The starting design is a 117-residue nanobody against sucrose-6-phosphate hydrolase from Hydrogenibacillus schlegelii. All structures and outcomes here come from computation, not from measured binding.

Target: MAVTRGDRLEIDLTFDVARSTAHRFGIDVRASSNRRERTRLLYDRRARRFRFDRSRSGIVGGVREVSLSAERLRLHLFIDRSSVELFVNDGERSFTARVYPDPGSDGVLIFAEGGAVVVESMRVWRLKNIWAGMLH

Starting nanobody: QVQLVESGGGLVQAGDSLRLSCAASGRTSSIYAMGWFRQAPGKERERVASIRLLTGRTDYADSVKGRFTISRDNAKRTLYLQMNTLKPEDTAVYYCAAIDFDRKGYWGQGTQVTVSS

Modelled complex:
Amino acid sequence: MAVTRGDRLEIDLTFDVARSTAHRFGIDVRASSNRRERTRLLYDRRARRFRFDRSRSGIVGGVREVSLSAERLRLHLFIDRSSVELFVNDGERSFTARVYPDPGSDGVLIFAEGGAVVVESMRVWRLKNIWAGMLH
Amino acid sequence: QVQLVESGGGLVQAGDSLRLSCAASGRTSSIYAMGWFRQAPGKERERVASIRLLTGRTDYADSVKGRFTISRDNAKRTLYLQMNTLKPEDTAVYYCAAIDFDRKGYWGQGTQVTVSS
Repeated sequence: MAVTRGDRLEIDLTFDVARSTAHRFGIDVRASSNRRERTRLLYDRRARRFRFDRSRSGIVGGVREVSLSAERLRLHLFIDRSSVELFVNDGERSFTARVYPDPGSDGVLIFAEGGAVVVESMRVWRLKNIWAGMLH
Repeated sequence: QVQLVESGGGLVQAGDSLRLSCAASGRTSSIYAMGWFRQAPGKERERVASIRLLTGRTDYADSVKGRFTISRDNAKRTLYLQMNTLKPEDTAVYYCAAIDFDRKGYWGQGTQVTVSS
């Protein structure tokens, strides 16, 4: 699994769902080293549902879930310490939430259950300056 | 593709207010952030203000904080910049900008703002 660290990241991750065999897969962000604490973004392929799971993201959090059928899953994340913005498939679904992890919980991990996941692309930036490429 | 057209520039005196508008058209549903930039003669283009369209979160250059307000009207696909307490150093061509989910950027043609002392 690709692994990086940071609490102020922009992540652009695309899964090839059609070529993946895993039943459930996604990305954990703001994860502790033992992964007991994390903010989990999960696609359940059998159920055709996407979850934004904050149940282990520090203080009290919840799970939000939507129906989603896709051959390609693009997750575009903006993490700024306690803030998470997520756009799924170019904004077809979107989520914003606060999370309250331990400051040292800055892990980023891809996971797969019941098979393999195919990552089409993943890019990560440490800075929030989304405009940098436009300013030459 | 996205097209951006600015309006509302002009000549004003120091201390005056102006409101700039930016009409967005085309495939605007793919845009996740918009902003205002400016370029004074002989200077590099700089960010003035930006807004995240999903959350409404705004960000401002230090030189305009407290004086300028970025806002939008989702129904009309229009971005605004309210510029209060204008100073001669705010003189520039002001550009509307947008960025889509593929990180492709779009610029308007610009509108001149001139602030005399």

Numbering is sequential along each chain, with no antibody scheme applied. The nanobody's Tyr32, Leu54 and Phe101 lie on target strands around Phe87, while Arg52 and Arg57 pair with the target's Glu85. Alongside, binder Ala33, Phe37, Ser50 and Ile99 gather around Trp131, in a target loop. This design is the first baseline.

## Variant 1: I99R

Given I99R, the model expects greatly improved binding. In CDR3, Ile99 packs against the target's Ile130, Trp131 and Met134. Arginine keeps the latter two contacts and hydrogen-bonds to the backbone of Ile130 and Ala132, so it probably suits a loop offering both greasy side chains and free carbonyls. This becomes the baseline.

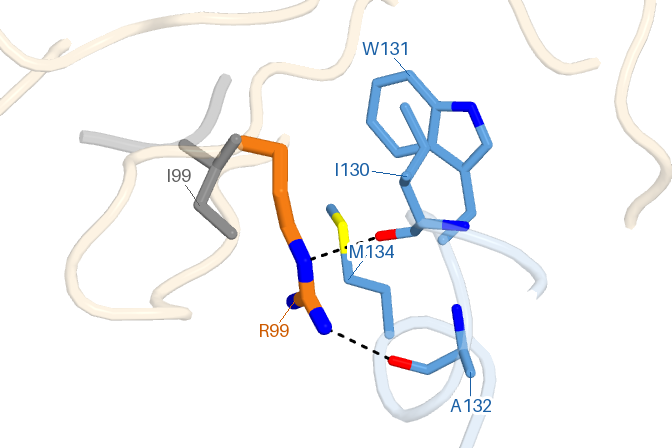
I99R beside target Ile130, Trp131, Ala132 and Met134, with the old side chain gray, the new one orange and target residues blue. Throughout, dashed lines are the polar contacts of just the one model drawn; the description keeps to bonds found in a majority of the models.

## Variant 2: R99L

R99L is predicted to bind more loosely than the baseline. Leucine packs on the target loop much as isoleucine did, but cannot make the backbone hydrogen bonds. That points to arginine's polar tip as its advantage, and Arg99 stays.

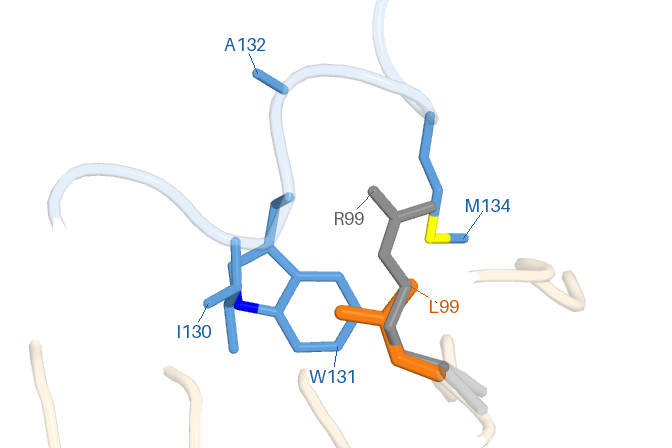
R99L with target Ile130, Trp131, Ala132 and Met134.

## Variant 3: T55S+A97L

Predicted engagement of the target strengthens with T55S+A97L. In CDR2, Ser55 adds hydrogen bonding to the target's Glu85, where threonine only packed. Leu97 touches target Trp131, as alanine did. Binder Arg52 and Arg99 also gain salt bridges to Asp80 and Glu10. The credit cannot be divided, and both substitutions carry forward.

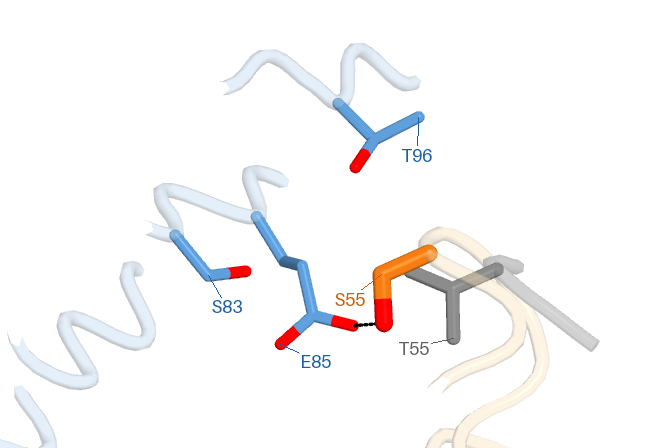
T55S with target Ser83, Glu85 and Thr96.

## Variant 4: F101I

With F101I, the model expects better binding. Isoleucine keeps this CDR3 position on the target's His76, Phe78 and Phe87, gives up Asp90, and adds packing on Arg74 and backbone hydrogen bonds to Arg74 and His76. The smaller side chain may let the main chain settle against the strand. Ile101 joins the baseline.

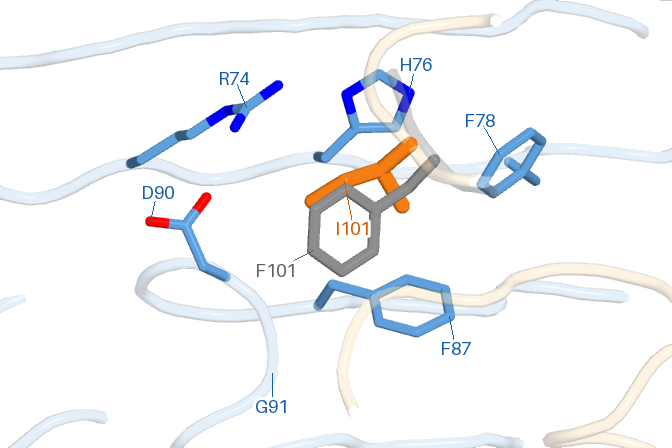
F101I with target Arg74, His76, Phe78, Phe87, Asp90 and Gly91.

## Variant 5: D102N

D102N is probably indistinguishable from the baseline in predicted binding. Asp102 forms a salt bridge with target Arg74 but sits near the like charge of Asp12. Asparagine hydrogen-bonds to Arg74 instead, so lost attraction and relieved repulsion may cancel. Asp102 stays.

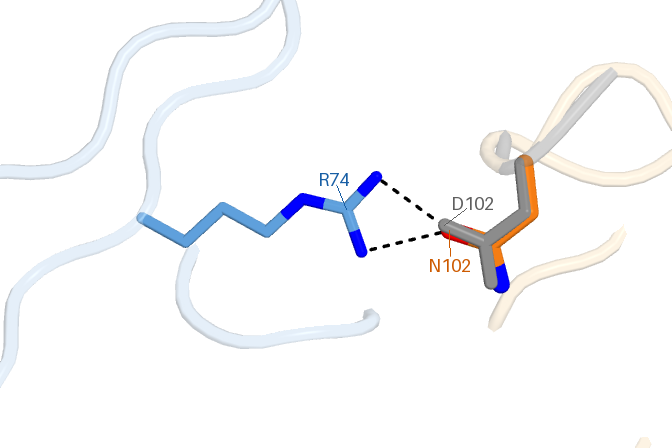
D102N beside target Arg74.

## Variant 6: R57D

Modelled engagement holds steady with R57D. This CDR2 position trades a salt bridge with target Asp80 for one with target Arg98. Either charge finds a partner, which may explain why the reversal makes no difference. Arg57 stays.

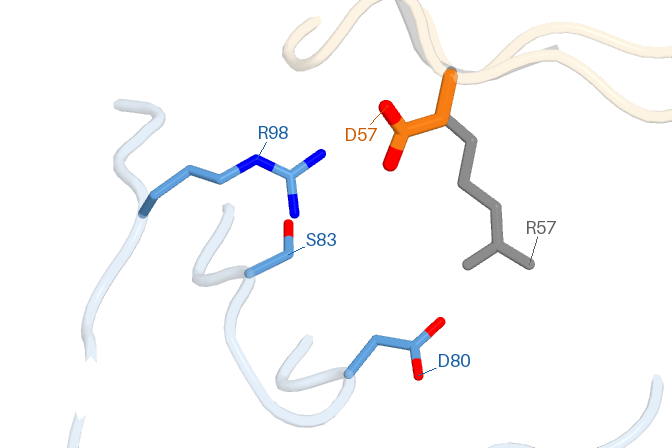
R57D with target Asp80, Ser83 and Arg98.

## Variant 7: G56Q+R57D

Given G56Q+R57D, the model expects essentially unaltered binding. Asp57 again pairs with target Arg98, and neither glycine nor glutamine at 56 makes lasting contact with the target. The baseline stands.

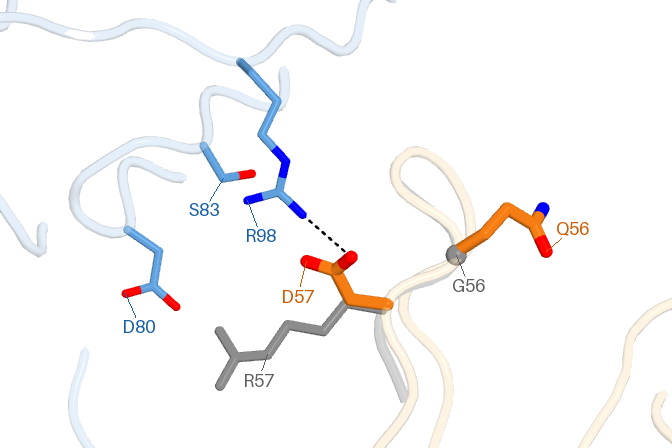
G56Q+R57D with target Asp80, Ser83 and Arg98.

## Variant 8: Y32F+G105W

Y32F+G105W is predicted to bind about as tightly as the baseline. In CDR1, Phe32 loses the hydrogen bond to target Glu85 but still rests on Phe78, Phe87 and Ile130. Trp105 packs on target Met134, which glycine only grazed. The hydroxyl looks dispensable, though the tryptophan could be compensating. Neither is kept.

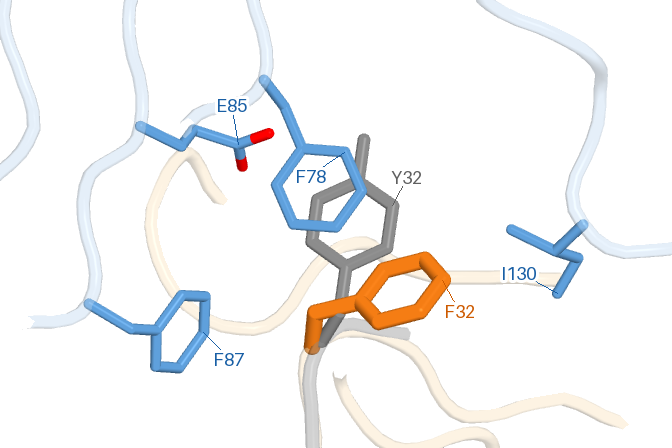
Y32F with target Phe78, Glu85, Phe87 and Ile130.

## Variant 9: G105E

Predicted engagement wanes with G105E. Glutamate also reaches target Met134, but brings a charge against a hydrophobic side chain without gaining an ionic partner. Since tryptophan was tolerated in the previous pair, charge is a likelier cause than size. Gly105 stays.

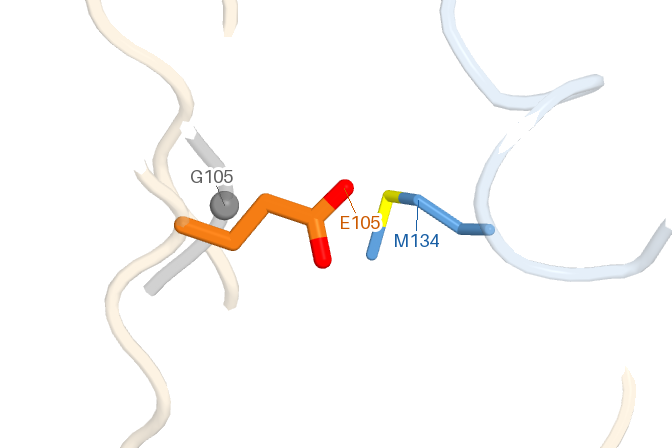
G105E beside target Met134.

## Variant 10: Y32L+S50W

With Y32L+S50W, the model expects sharply diminished binding. It cannot place the nanobody reliably, so there are no new contacts to read. Leucine removes the ring lying on target Phe78 and Phe87, while tryptophan may crowd target Trp131, which Ser50 touches. Either could be responsible, and both are dropped.

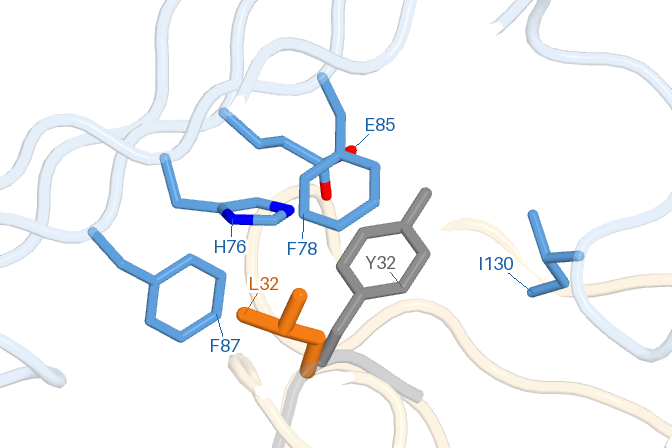
Y32L, laid onto the earlier design's pose, with target His76, Phe78, Glu85, Phe87 and Ile130.

## Variant 11: I101S+K104M

I101S+K104M is predicted to bind far more loosely, again without a trustworthy pose. Serine removes the hydrophobic bulk that Ile101 sets against target His76, Phe78 and Phe87, whereas Lys104 only brushes Met134. Position 101 is the likelier culprit, though it is not tested alone. The baseline stands.

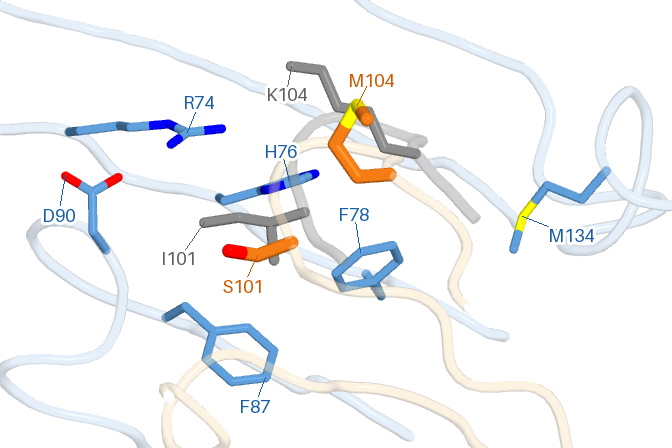
I101S+K104M with target Arg74, His76, Phe78, Phe87, Asp90 and Met134.

## Variant 12: S29T+Y32E

Modelled engagement falls steeply with S29T+Y32E. Thr29 still touches target Gly91 but loses serine's hydrogen bond to the Asp90 backbone. Glu32 loses target Ile130 and Glu85, and puts a carboxylate against Phe78 and Phe87. That mismatch is a plausible cause, but the two effects cannot be separated. Neither is kept.

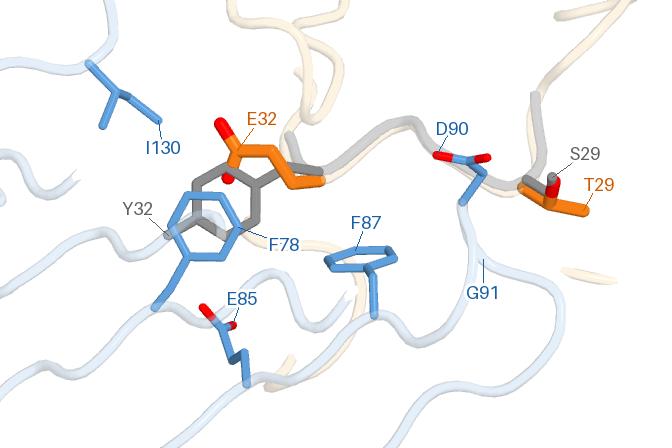
S29T+Y32E with target Phe78, Glu85, Phe87, Asp90, Gly91 and Ile130.

## Variant 13: L54V

Given L54V, the model expects much weaker binding. Valine keeps this CDR2 position on target Phe87, Ser94 and Thr96, exchanging Glu85 for Phe95. So modest a change in contacts hardly explains the drop; perhaps leucine's extra reach fills the site better. Leu54 stays.

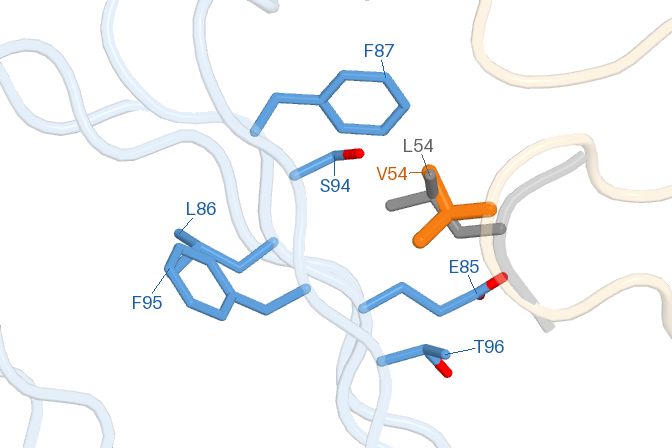
L54V with target Glu85, Leu86, Phe87, Ser94, Phe95 and Thr96.

## Variant 14: L97V

L97V is predicted to be on a par with the baseline. At the base of CDR3, valine keeps target Trp131 and adds Met134. The salt bridges from binder Arg52 to Asp80 and Arg99 to Glu10 disappear at no apparent net cost. Leu97 remains.

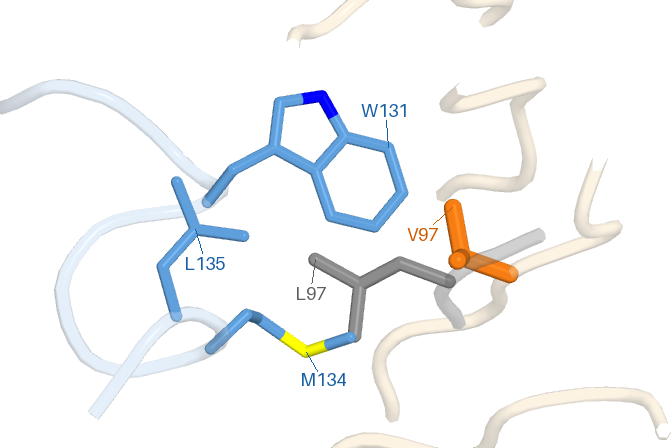
L97V with target Trp131, Met134 and Leu135.

## Variant 15: A33S+D102Y

Predicted engagement weakens with A33S+D102Y. Ser33 touches target Trp131 as alanine did, but is more polar. Tyr102 replaces the salt bridge to target Arg74 with packing there and a hydrogen bond to Asp90, while binder Ser29 loses its own bond to Asp90. Either substitution could be costly, and both are dropped.

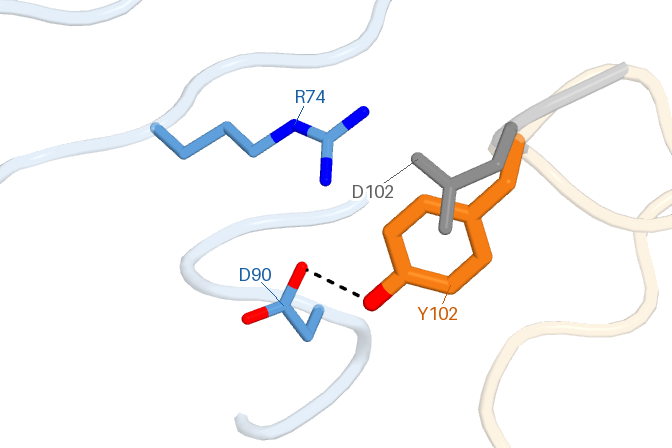
D102Y with target Arg74 and Asp90.

## Variant 16: A33F

With A33F, the model expects greatly diminished binding and finds no reliable placement. In CDR1, Ala33 sits directly against target Trp131, so there is probably no room for a phenyl ring. Alanine stays.

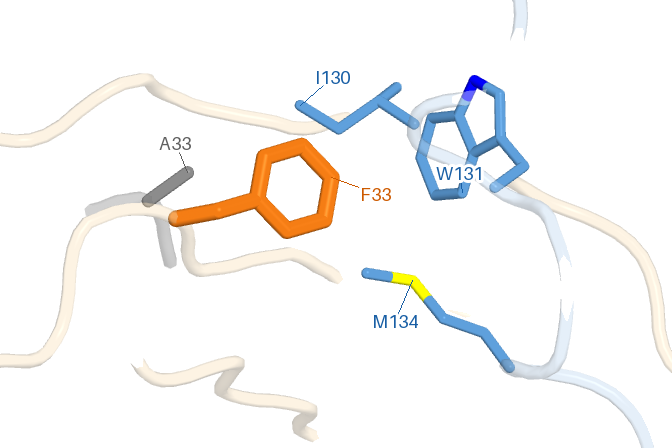
A33F with target Ile130, Trp131 and Met134.

## Variant 17: Y32W+S55K

Y32W+S55K is predicted to bind much like the baseline. Trp32 preserves tyrosine's contacts and extends to target Leu127. Lys55 gives up hydrogen bonding to target Glu85 for a salt bridge with Asp80 and a hydrogen bond to Ser83. These reasonable alternatives bring no net gain, and neither is adopted.

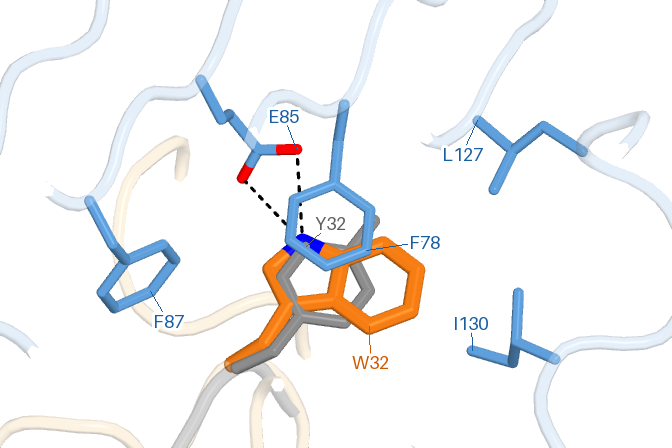
Y32W with target Phe78, Glu85, Phe87, Leu127 and Ile130.

## Variant 18: L53V+L97A

Modelled engagement strengthens with L53V+L97A. Position 53 makes no lasting target contact before or after, and the restored Ala97 still touches Trp131. Binder Arg99 regains its bond to the Ala132 backbone while losing Glu10, and binder Ala33 and Trp107 pick up Ile130 and Met134. The target loop may seat better, though neither substitution can claim that alone. Both are kept.

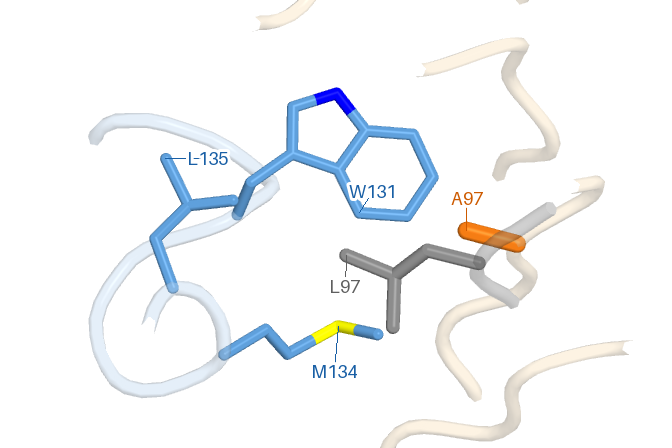
L97A with target Trp131, Met134 and Leu135.

## The resulting design

Variant 18 is the best overall, carrying L53V+T55S+I99R+F101I relative to the start. It is predicted to bind far better than the starting nanobody, with a confidently modelled interface.

Final nanobody: QVQLVESGGGLVQAGDSLRLSCAASGRTSSIYAMGWFRQAPGKERERVASIRVLSGRTDYADSVKGRFTISRDNAKRTLYLQMNTLKPEDTAVYYCAARDIDRKGYWGQGTQVTVSS

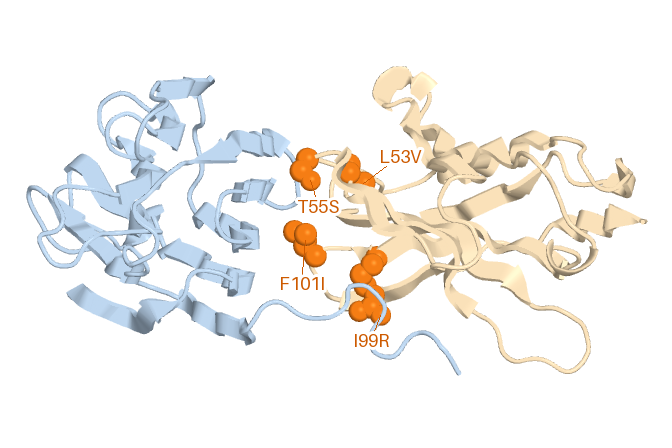
The final complex, with the target pale blue, the binder pale orange and side chains that differ from the start as orange spheres.

## What this target wants

The predictions favor a binder that covers two neighboring patches. On the strands around target Phe78 and Phe87, they favor leucine at binder position 54, isoleucine over phenylalanine at 101 and, judging from paired substitutions, an aromatic ring at 32. At the target's Ile130–Leu135 loop, they favor arginine at 99, which both packs and bonds to the backbone, and a small residue at 33, with framework Phe37 and Trp107 adding hydrophobic cover.

The polar edges look more forgiving. Binder Arg52 and Ser55 hold target Glu85 in the final model, but 57 accepts either charge and 102 accepts aspartate or asparagine, and extra salt bridges do not reliably improve the prediction. The predictions argue against bulk at 33, shortening Leu54 to valine, a purely aliphatic residue at 99 and glutamate at 105. Less certainly, because each comes paired with another substitution, they disfavor losing the ring at 32, tryptophan at 50 and serine at 101.